The target was a DUF2922 domain-containing protein from Eubacteriales.

Target sequence: MMKRLQMKFKCEDGKAYNMSLQNPKDGILAKDVKDAFNTILEKKLIVNKDGSEVNALEGAKIITTTTEVLF

Starting nanobody, numbered sequentially along the chain: DVQLVESGGGSVQAGGSLRLSCAASGRTSSILIMAWFRQAPGKEREFVVAIVLFLGFASYADSVKGRFTISVDNAKDTVYLQMNSLKPEDTAVYYCAAWVKREGRSKLDDYWGLGTQVTVSS

Co-folded model of the target and the binder:
Amino acid sequence: MMKRLQMKFKCEDGKAYNMSLQNPKDGILAKDVKDAFNTILEKKLIVNKDGSEVNALEGAKIITTTTEVLF
Amino acid sequence: DVQLVESGGGSVQAGGSLRLSCAASGRTSSILIMAWFRQAPGKEREFVVAIVLFLGFASYADSVKGRFTISVDNAKDTVYLQMNSLKPEDTAVYYCAAWVKREGRSKLDDYWGLGTQVTVSS
């Protein structure tokens, strides 16, 4: 079972930026993700992509991939 | 509450390496973010790196990317900052910071260590 956290950010220039993190810990709470990234954005603790400053987290989801081997 | 104690500072020649430690105690299971900041004399405190502990997501300031690496020892509630290829511009007091979740609230509380001096000579 493989999990990734996919996050969608909005930059100050109006463009969208998507980020995926592999293998997030189990039991992640939506509130903790929101609170952590809101703090990161407020305190300017994030790397800017291509010089554009990220200014909002618009969404986050956990994607789970399961592989069943038939033979 | 959370207490943070930095160690590992010192003096090195340009091109050298140092490893800083930040040991956390208290309500450590409530820490969501740990970070390093630095402040040179006469300058404002500057962001160096942050990590979201429950994700392993790290974000570095451009000035240190590729040279500095943050890591975590969950068993000891300690984060490390490996600083390689040091430059005189890296000379500063380095502060460890933590953002801690509050029951029933969205804003996190921040806690800071007292800092450790890093000096890089030419």

Every structure and outcome described here was computed, and none came from a measurement.

The first design carried p.Ala58Ile + p.Lys101Arg. Ala58, in the binder's CDR2, had no stable contact with the target, while Lys101 in CDR3 formed a salt bridge with target Asp32. The pair came out ahead in the prediction and became the working design. Arg101 kept the salt bridge, and Ile58 made no lasting contact either. Arginine offers a carboxylate more hydrogen-bonding geometries, and isoleucine favors an extended backbone, but neither mutation could be credited alone.

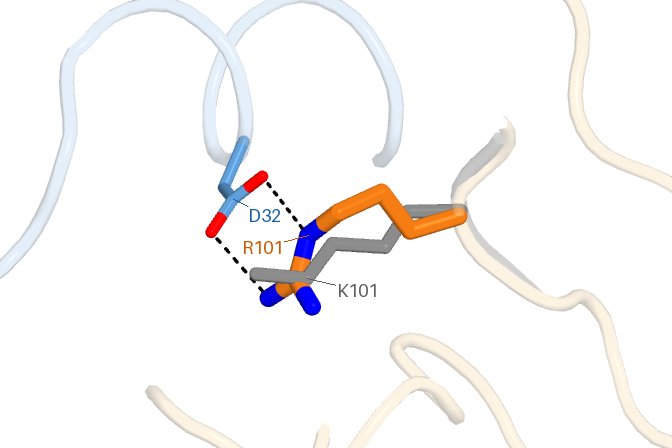
Close-up of p.Lys101Arg beside target Asp32, with the old side chain in gray, the new one in orange and the target in blue. In every panel, a dashed line is a polar contact in that particular model; some don't hold up in repeat predictions, and the text doesn't count them.

Next came p.Phe54Leu + p.Ser59Gly, both in CDR2. Phe54 lay against target Ile28, Asp32, Val33 and Ala36, and Ser59 hydrogen-bonded to the backbone of target Leu45. This design badly underperformed the working design in silico and was dropped. No reliable binding pose emerged. A smaller hydrophobic side chain and a more flexible backbone may both have contributed.

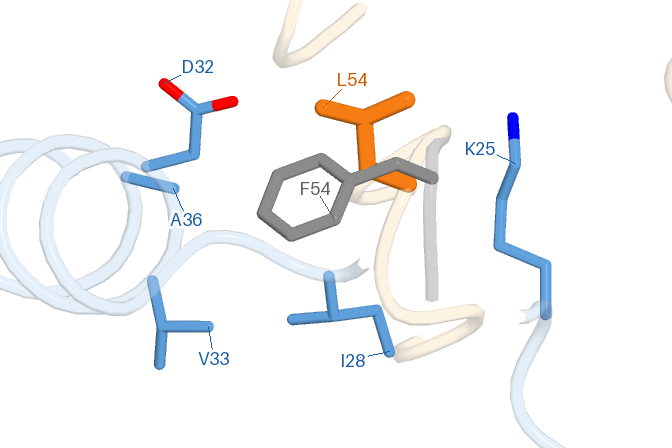
The p.Phe54Leu variant laid onto the earlier design's pose, with target Lys25, Ile28, Asp32, Val33 and Ala36.

In p.Leu55Ile + p.Leu108Glu, two binder leucines changed. Leu55 in CDR2 touched target Leu5, Ile28 and Phe37, and Leu108 in CDR3 touched target Asp35. The prediction put this design behind, and it was not kept. Ile55 retained its neighbors and added target Met7 and Leu21, whereas Glu108 found no steady partner. Repulsion between the glutamate and target Asp35 was a plausible cause, although the two mutations were not separated.

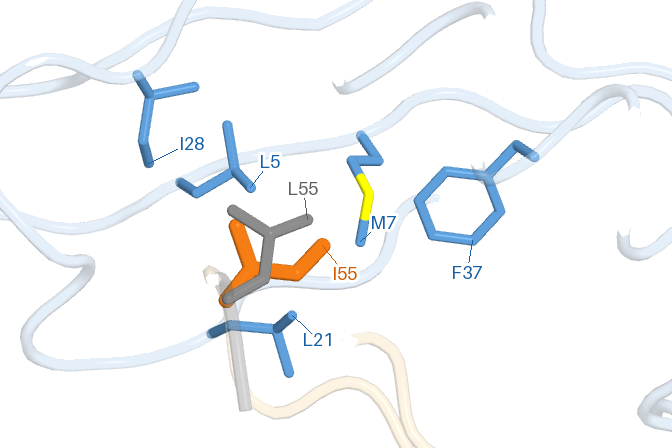
Binder mutation p.Leu55Ile among target Leu5, Met7, Leu21, Ile28 and Phe37.

The mutation p.Leu32Lys altered a CDR1 residue that rested on target Asp32. It came out far behind in the prediction and was discarded. The nanobody could no longer be placed with confidence, so contacts offered no explanation. Lysine might seem a natural partner for aspartate, but this position may have needed nonpolar packing more than an opposite charge.

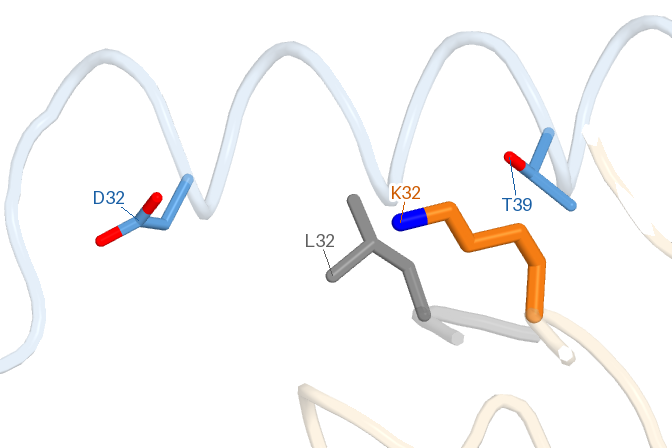
Binder mutation p.Leu32Lys beside target Asp32 and Thr39.

With p.Leu108Tyr, an aromatic ring replaced the CDR3 leucine lying against target Asp35. The design underperformed in silico, so leucine stayed. Tyr108 touched target Thr39, Glu42 and Lys43 and hydrogen-bonded to the glutamate and lysine. Elsewhere, binder Leu32 left target Asp32, binder Val52 left target Phe37, and the backbone of binder Arg105 lost its hydrogen bond to target Lys31. The larger side chain may have gained its contacts at the expense of the surrounding fit.

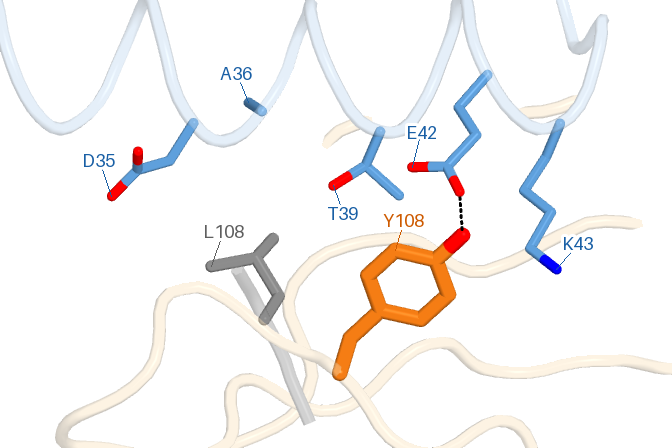
Binder mutation p.Leu108Tyr with target Asp35, Ala36, Thr39, Glu42 and Lys43.

The next design made p.Phe54Leu alone, removing the ring that covered target Ile28, Asp32, Val33 and Ala36. It fell behind in the prediction and was set aside. Leu54 lost that packing and instead formed a hydrogen bond between its backbone and that of target Lys25. Leucine probably lacked the breadth to cover this stretch of helix and the adjoining loop. The setback was smaller than when p.Ser59Gly was also present, suggesting that glycine had added to the damage.

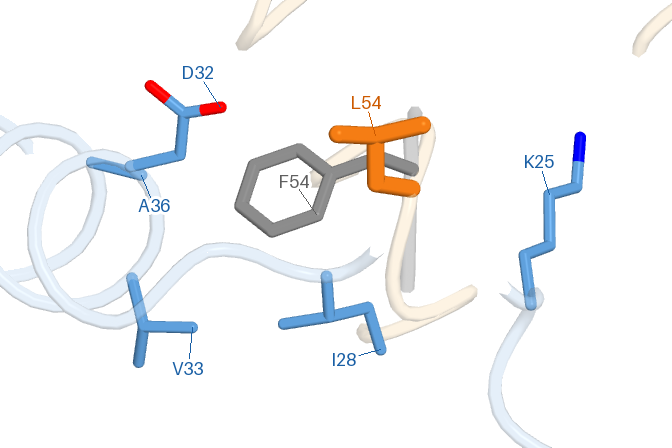
Binder mutation p.Phe54Leu with target Lys25, Ile28, Asp32, Val33 and Ala36.

In CDR1, p.Ile33Tyr replaced a side chain seated against Ala36, Thr39 and Ile40 of the target helix. In silico it underperformed by a wide margin, and isoleucine was retained. The modelling gave no dependable pose. A long ring with a polar tip may simply not have fitted where the compact isoleucine sat.

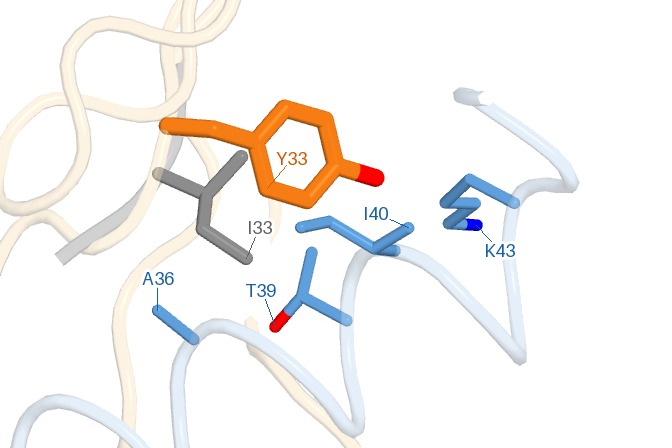
Binder mutation p.Ile33Tyr near target Ala36, Thr39, Ile40 and Lys43.

The mutation p.Phe57Leu changed a CDR2 residue that contacted target Met19, Leu21, Phe37 and Ile46. This design came out behind in the prediction and went no further. Leu57 reached only Met19 and Phe37 of that group, and binder Val52 and Leu55 lost target Phe37 and Ile28, respectively. The ring apparently spanned a hydrophobic surface, built from strand, helix and loop, that was too wide for leucine.

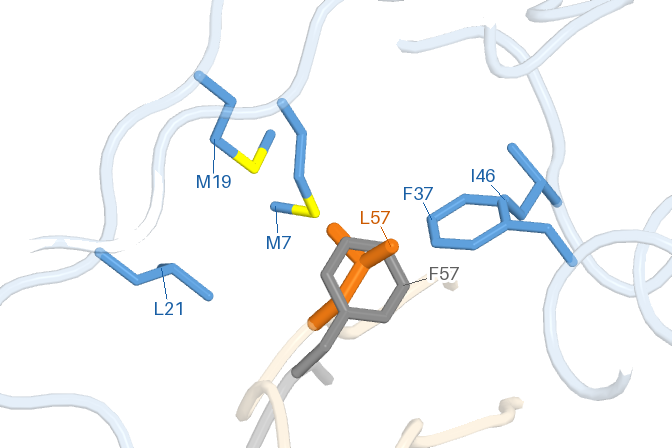
Binder mutation p.Phe57Leu among target Met7, Met19, Leu21, Phe37 and Ile46.

Another design, p.Leu32Met, returned to the CDR1 leucine resting on target Asp32. It outperformed the working design in silico and took its place. Met32 touched the same aspartate, while binder Phe54 lost target Ile28 and binder Leu108 lost target Asp35. These contacts did not explain the gain. Methionine is flexible like lysine but uncharged like leucine, so it may have settled more comfortably without the cost of burying a charge.

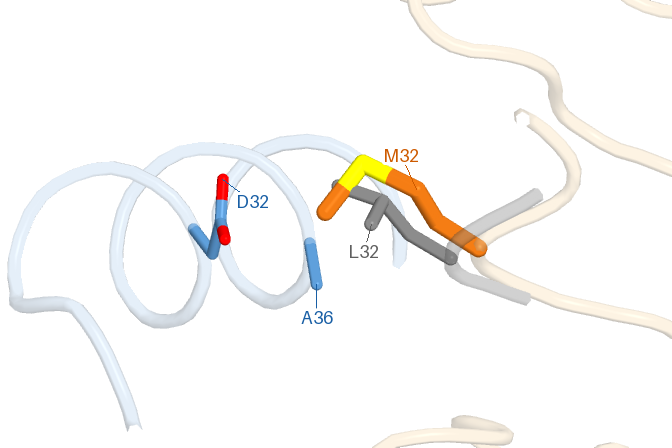
Binder mutation p.Leu32Met beside target Asp32 and Ala36.

The reversion p.Arg101Lys followed. In the working design, Arg101 of CDR3 now formed salt bridges with target Asp32 and Asp35 and lay near the positive charge of target Lys31. The two designs came out about level in the prediction, and arginine stayed. Lys101 bridged to target Asp32 alone but avoided the nearby like charge. Either basic residue seemed adequate, which cast doubt on arginine as the source of the first design's gain.

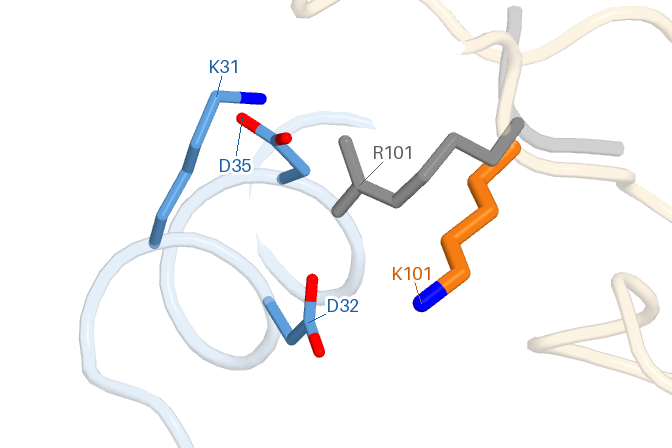
Binder mutation p.Arg101Lys with target Lys31, Asp32 and Asp35.

At the same position, p.Arg101Leu put a nonpolar side chain in place of the arginine paired with target Asp32 and Asp35. The prediction placed it far behind, and it was rejected. No trustworthy pose was found. Since lysine had been tolerated, the likeliest reason was the loss of a positive charge facing the acidic side of the helix.

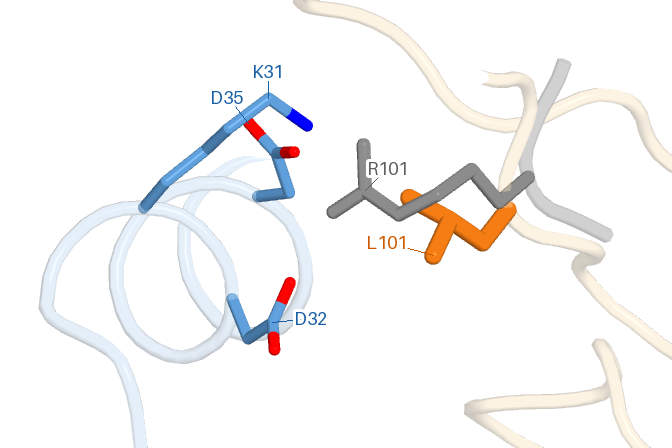
Binder mutation p.Arg101Leu with target Lys31, Asp32 and Asp35.

The design p.Ile33Leu + p.Ser59Asp changed both CDR1 and CDR2. Ile33 sat on target Ala36, Thr39 and Ile40, and Ser59 hydrogen-bonded to the backbone of target Leu45. The pair underperformed severely in silico, and neither mutation was carried forward. The binder's placement was too uncertain to read contacts from. Altered branching might have spoiled the fit against the helix, or aspartate might have been poorly tolerated beside a hydrophobic loop.

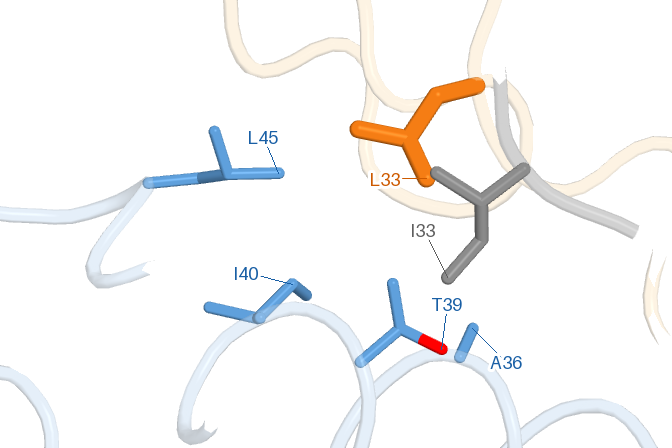
Binder mutation p.Ile33Leu near target Ala36, Thr39, Ile40 and Leu45.

Then p.Phe54Leu was tried on the working design containing Met32, where the CDR2 ring touched target Asp32, Val33 and Ala36. It came out far behind in the prediction, so phenylalanine remained. This time there was no convincing pose. The result again suggested a need for the broad ring, although it did not reveal why the penalty was larger in this background.

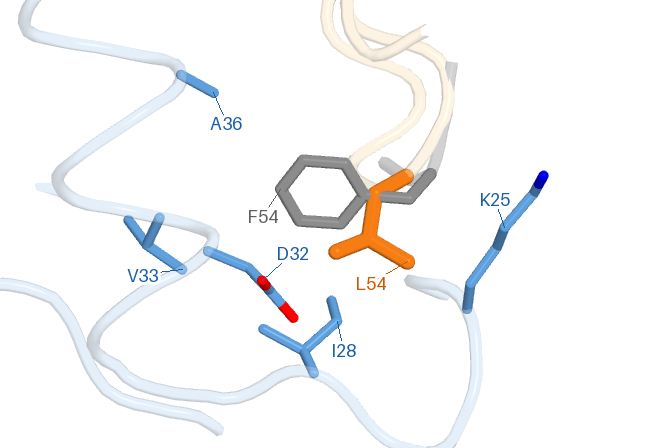
Binder mutation p.Phe54Leu alongside target Lys25, Ile28, Asp32, Val33 and Ala36.

In CDR3, p.Trp99Met replaced a tryptophan that lay against target Thr39, Lys43 and Leu45. The design roughly matched the working design in silico and was not adopted. Met99 kept the same neighbors, and a salt bridge appeared between binder Asp110 and target Lys43. A flexible nonpolar chain seemed able to stand in for the indole, though the new bridge could have masked some loss.

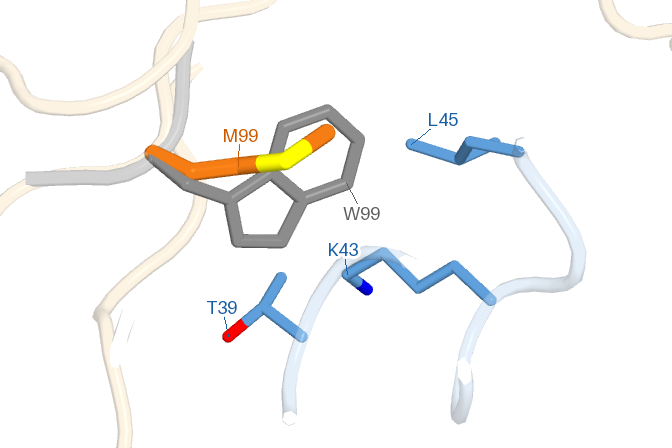
Binder mutation p.Trp99Met against target Thr39, Lys43 and Leu45.

The mutation p.Asp110Glu lengthened an acidic CDR3 side chain that had no persistent target contact in the working design. It came out ahead in the prediction and was carried forward. Glu110 formed a salt bridge with target Lys43, at the end of the helix. Aspartate had made that bridge in the Met99 variant, but the extra methylene probably brought it within easier reach with Trp99 in place.

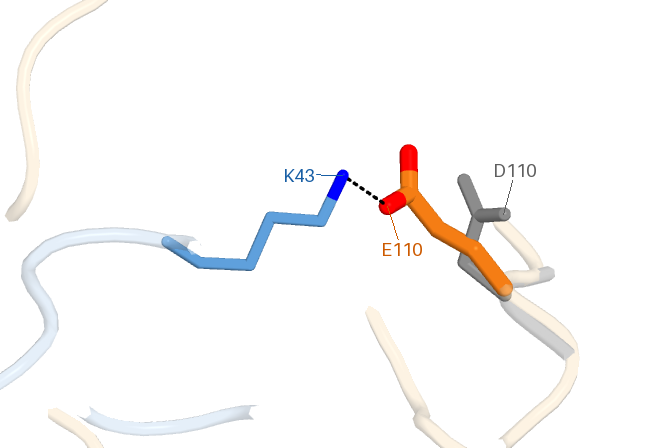
Binder mutation p.Asp110Glu beside target Lys43.

With p.Ser59Leu, a hydrophobic residue replaced the CDR2 serine hydrogen-bonded to the backbone of target Leu45. The prediction was essentially a tie, and serine was kept. Leu59 leaned on target Leu45 and Ile46, while the binder's framework Phe37 and CDR2 Ala50 lost touch with that leucine. New packing may have offset what was lost. The hydrogen bond therefore looked replaceable, and its loss alone was unlikely to explain the designs containing Gly59 or Asp59.

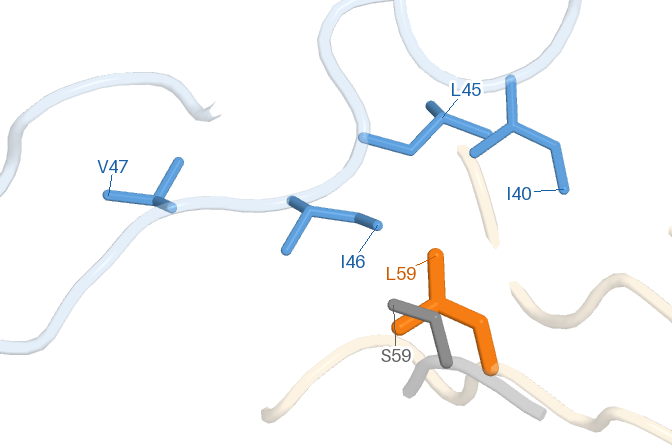
Binder mutation p.Ser59Leu among target Ile40, Leu45, Ile46 and Val47.

The design p.Arg101Thr + p.Leu108Asn placed neutral polar residues in CDR3. Arg101 formed a salt bridge with target Asp32, and Leu108 only grazed target Asp35, Ala36 and Thr39. It underperformed heavily in silico, leaving the working design unchanged. Neither new residue held a target contact, and binder Met32 shifted from target Asp32 to Asp35 and Ala36. Loss of the salt bridge was the likely cause, in line with p.Arg101Leu, but Asn108 may have contributed.

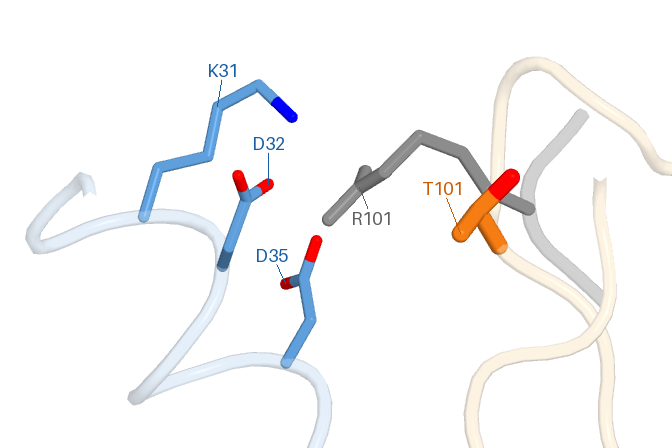
Binder mutation p.Arg101Thr with target Lys31, Asp32 and Asp35.

The best design overall carried p.Leu32Met + p.Ala58Ile + p.Lys101Arg + p.Asp110Glu. It came out far ahead of the starting nanobody in the prediction, with a confidently modelled interface.

Its sequence: DVQLVESGGGSVQAGGSLRLSCAASGRTSSIMIMAWFRQAPGKEREFVVAIVLFLGFISYADSVKGRFTISVDNAKDTVYLQMNSLKPEDTAVYYCAAWVRREGRSKLDEYWGLGTQVTVSS

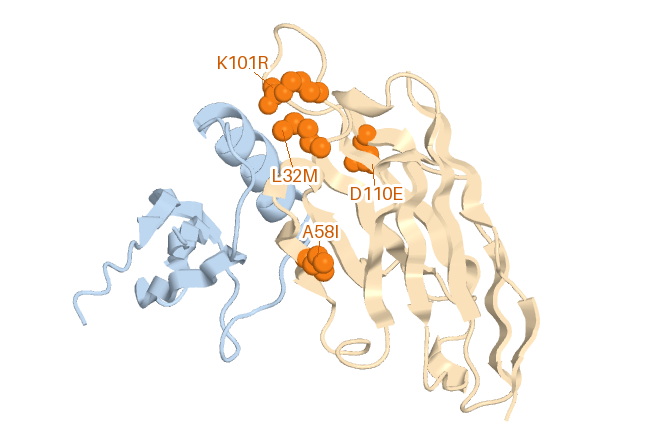
The whole final complex, with the target in pale blue, the binder in pale orange and the side chains that differ from the start as orange spheres.

Against this target, the predictions favored a broad hydrophobic interface flanked by salt bridges. In the binder's CDR2, phenylalanine did better than leucine both at position 54, over target Asp32, Val33 and Ala36, and at position 57, against target Met7, Phe9, Met19, Phe37 and Ile46. Binder Val52 and Leu55 extended that surface, while binder Phe37, Phe47 and Ala50 surrounded target Leu45. Along the target helix, the preferred binder residues were an uncharged methionine at 32, a compact isoleucine at 33 and a sizeable nonpolar residue, tryptophan or methionine, at 99. Serine and leucine served about equally at 59.

For charge, the predictions favored arginine or lysine at binder position 101, facing target Asp32, and glutamate at 110, reaching target Lys43. They disfavored a neutral residue at 101, lysine at 32, and tyrosine at 33 or 108. Glycine or aspartate at 59 and glutamate or asparagine at 108 also looked worth avoiding, although each was seen only alongside another mutation.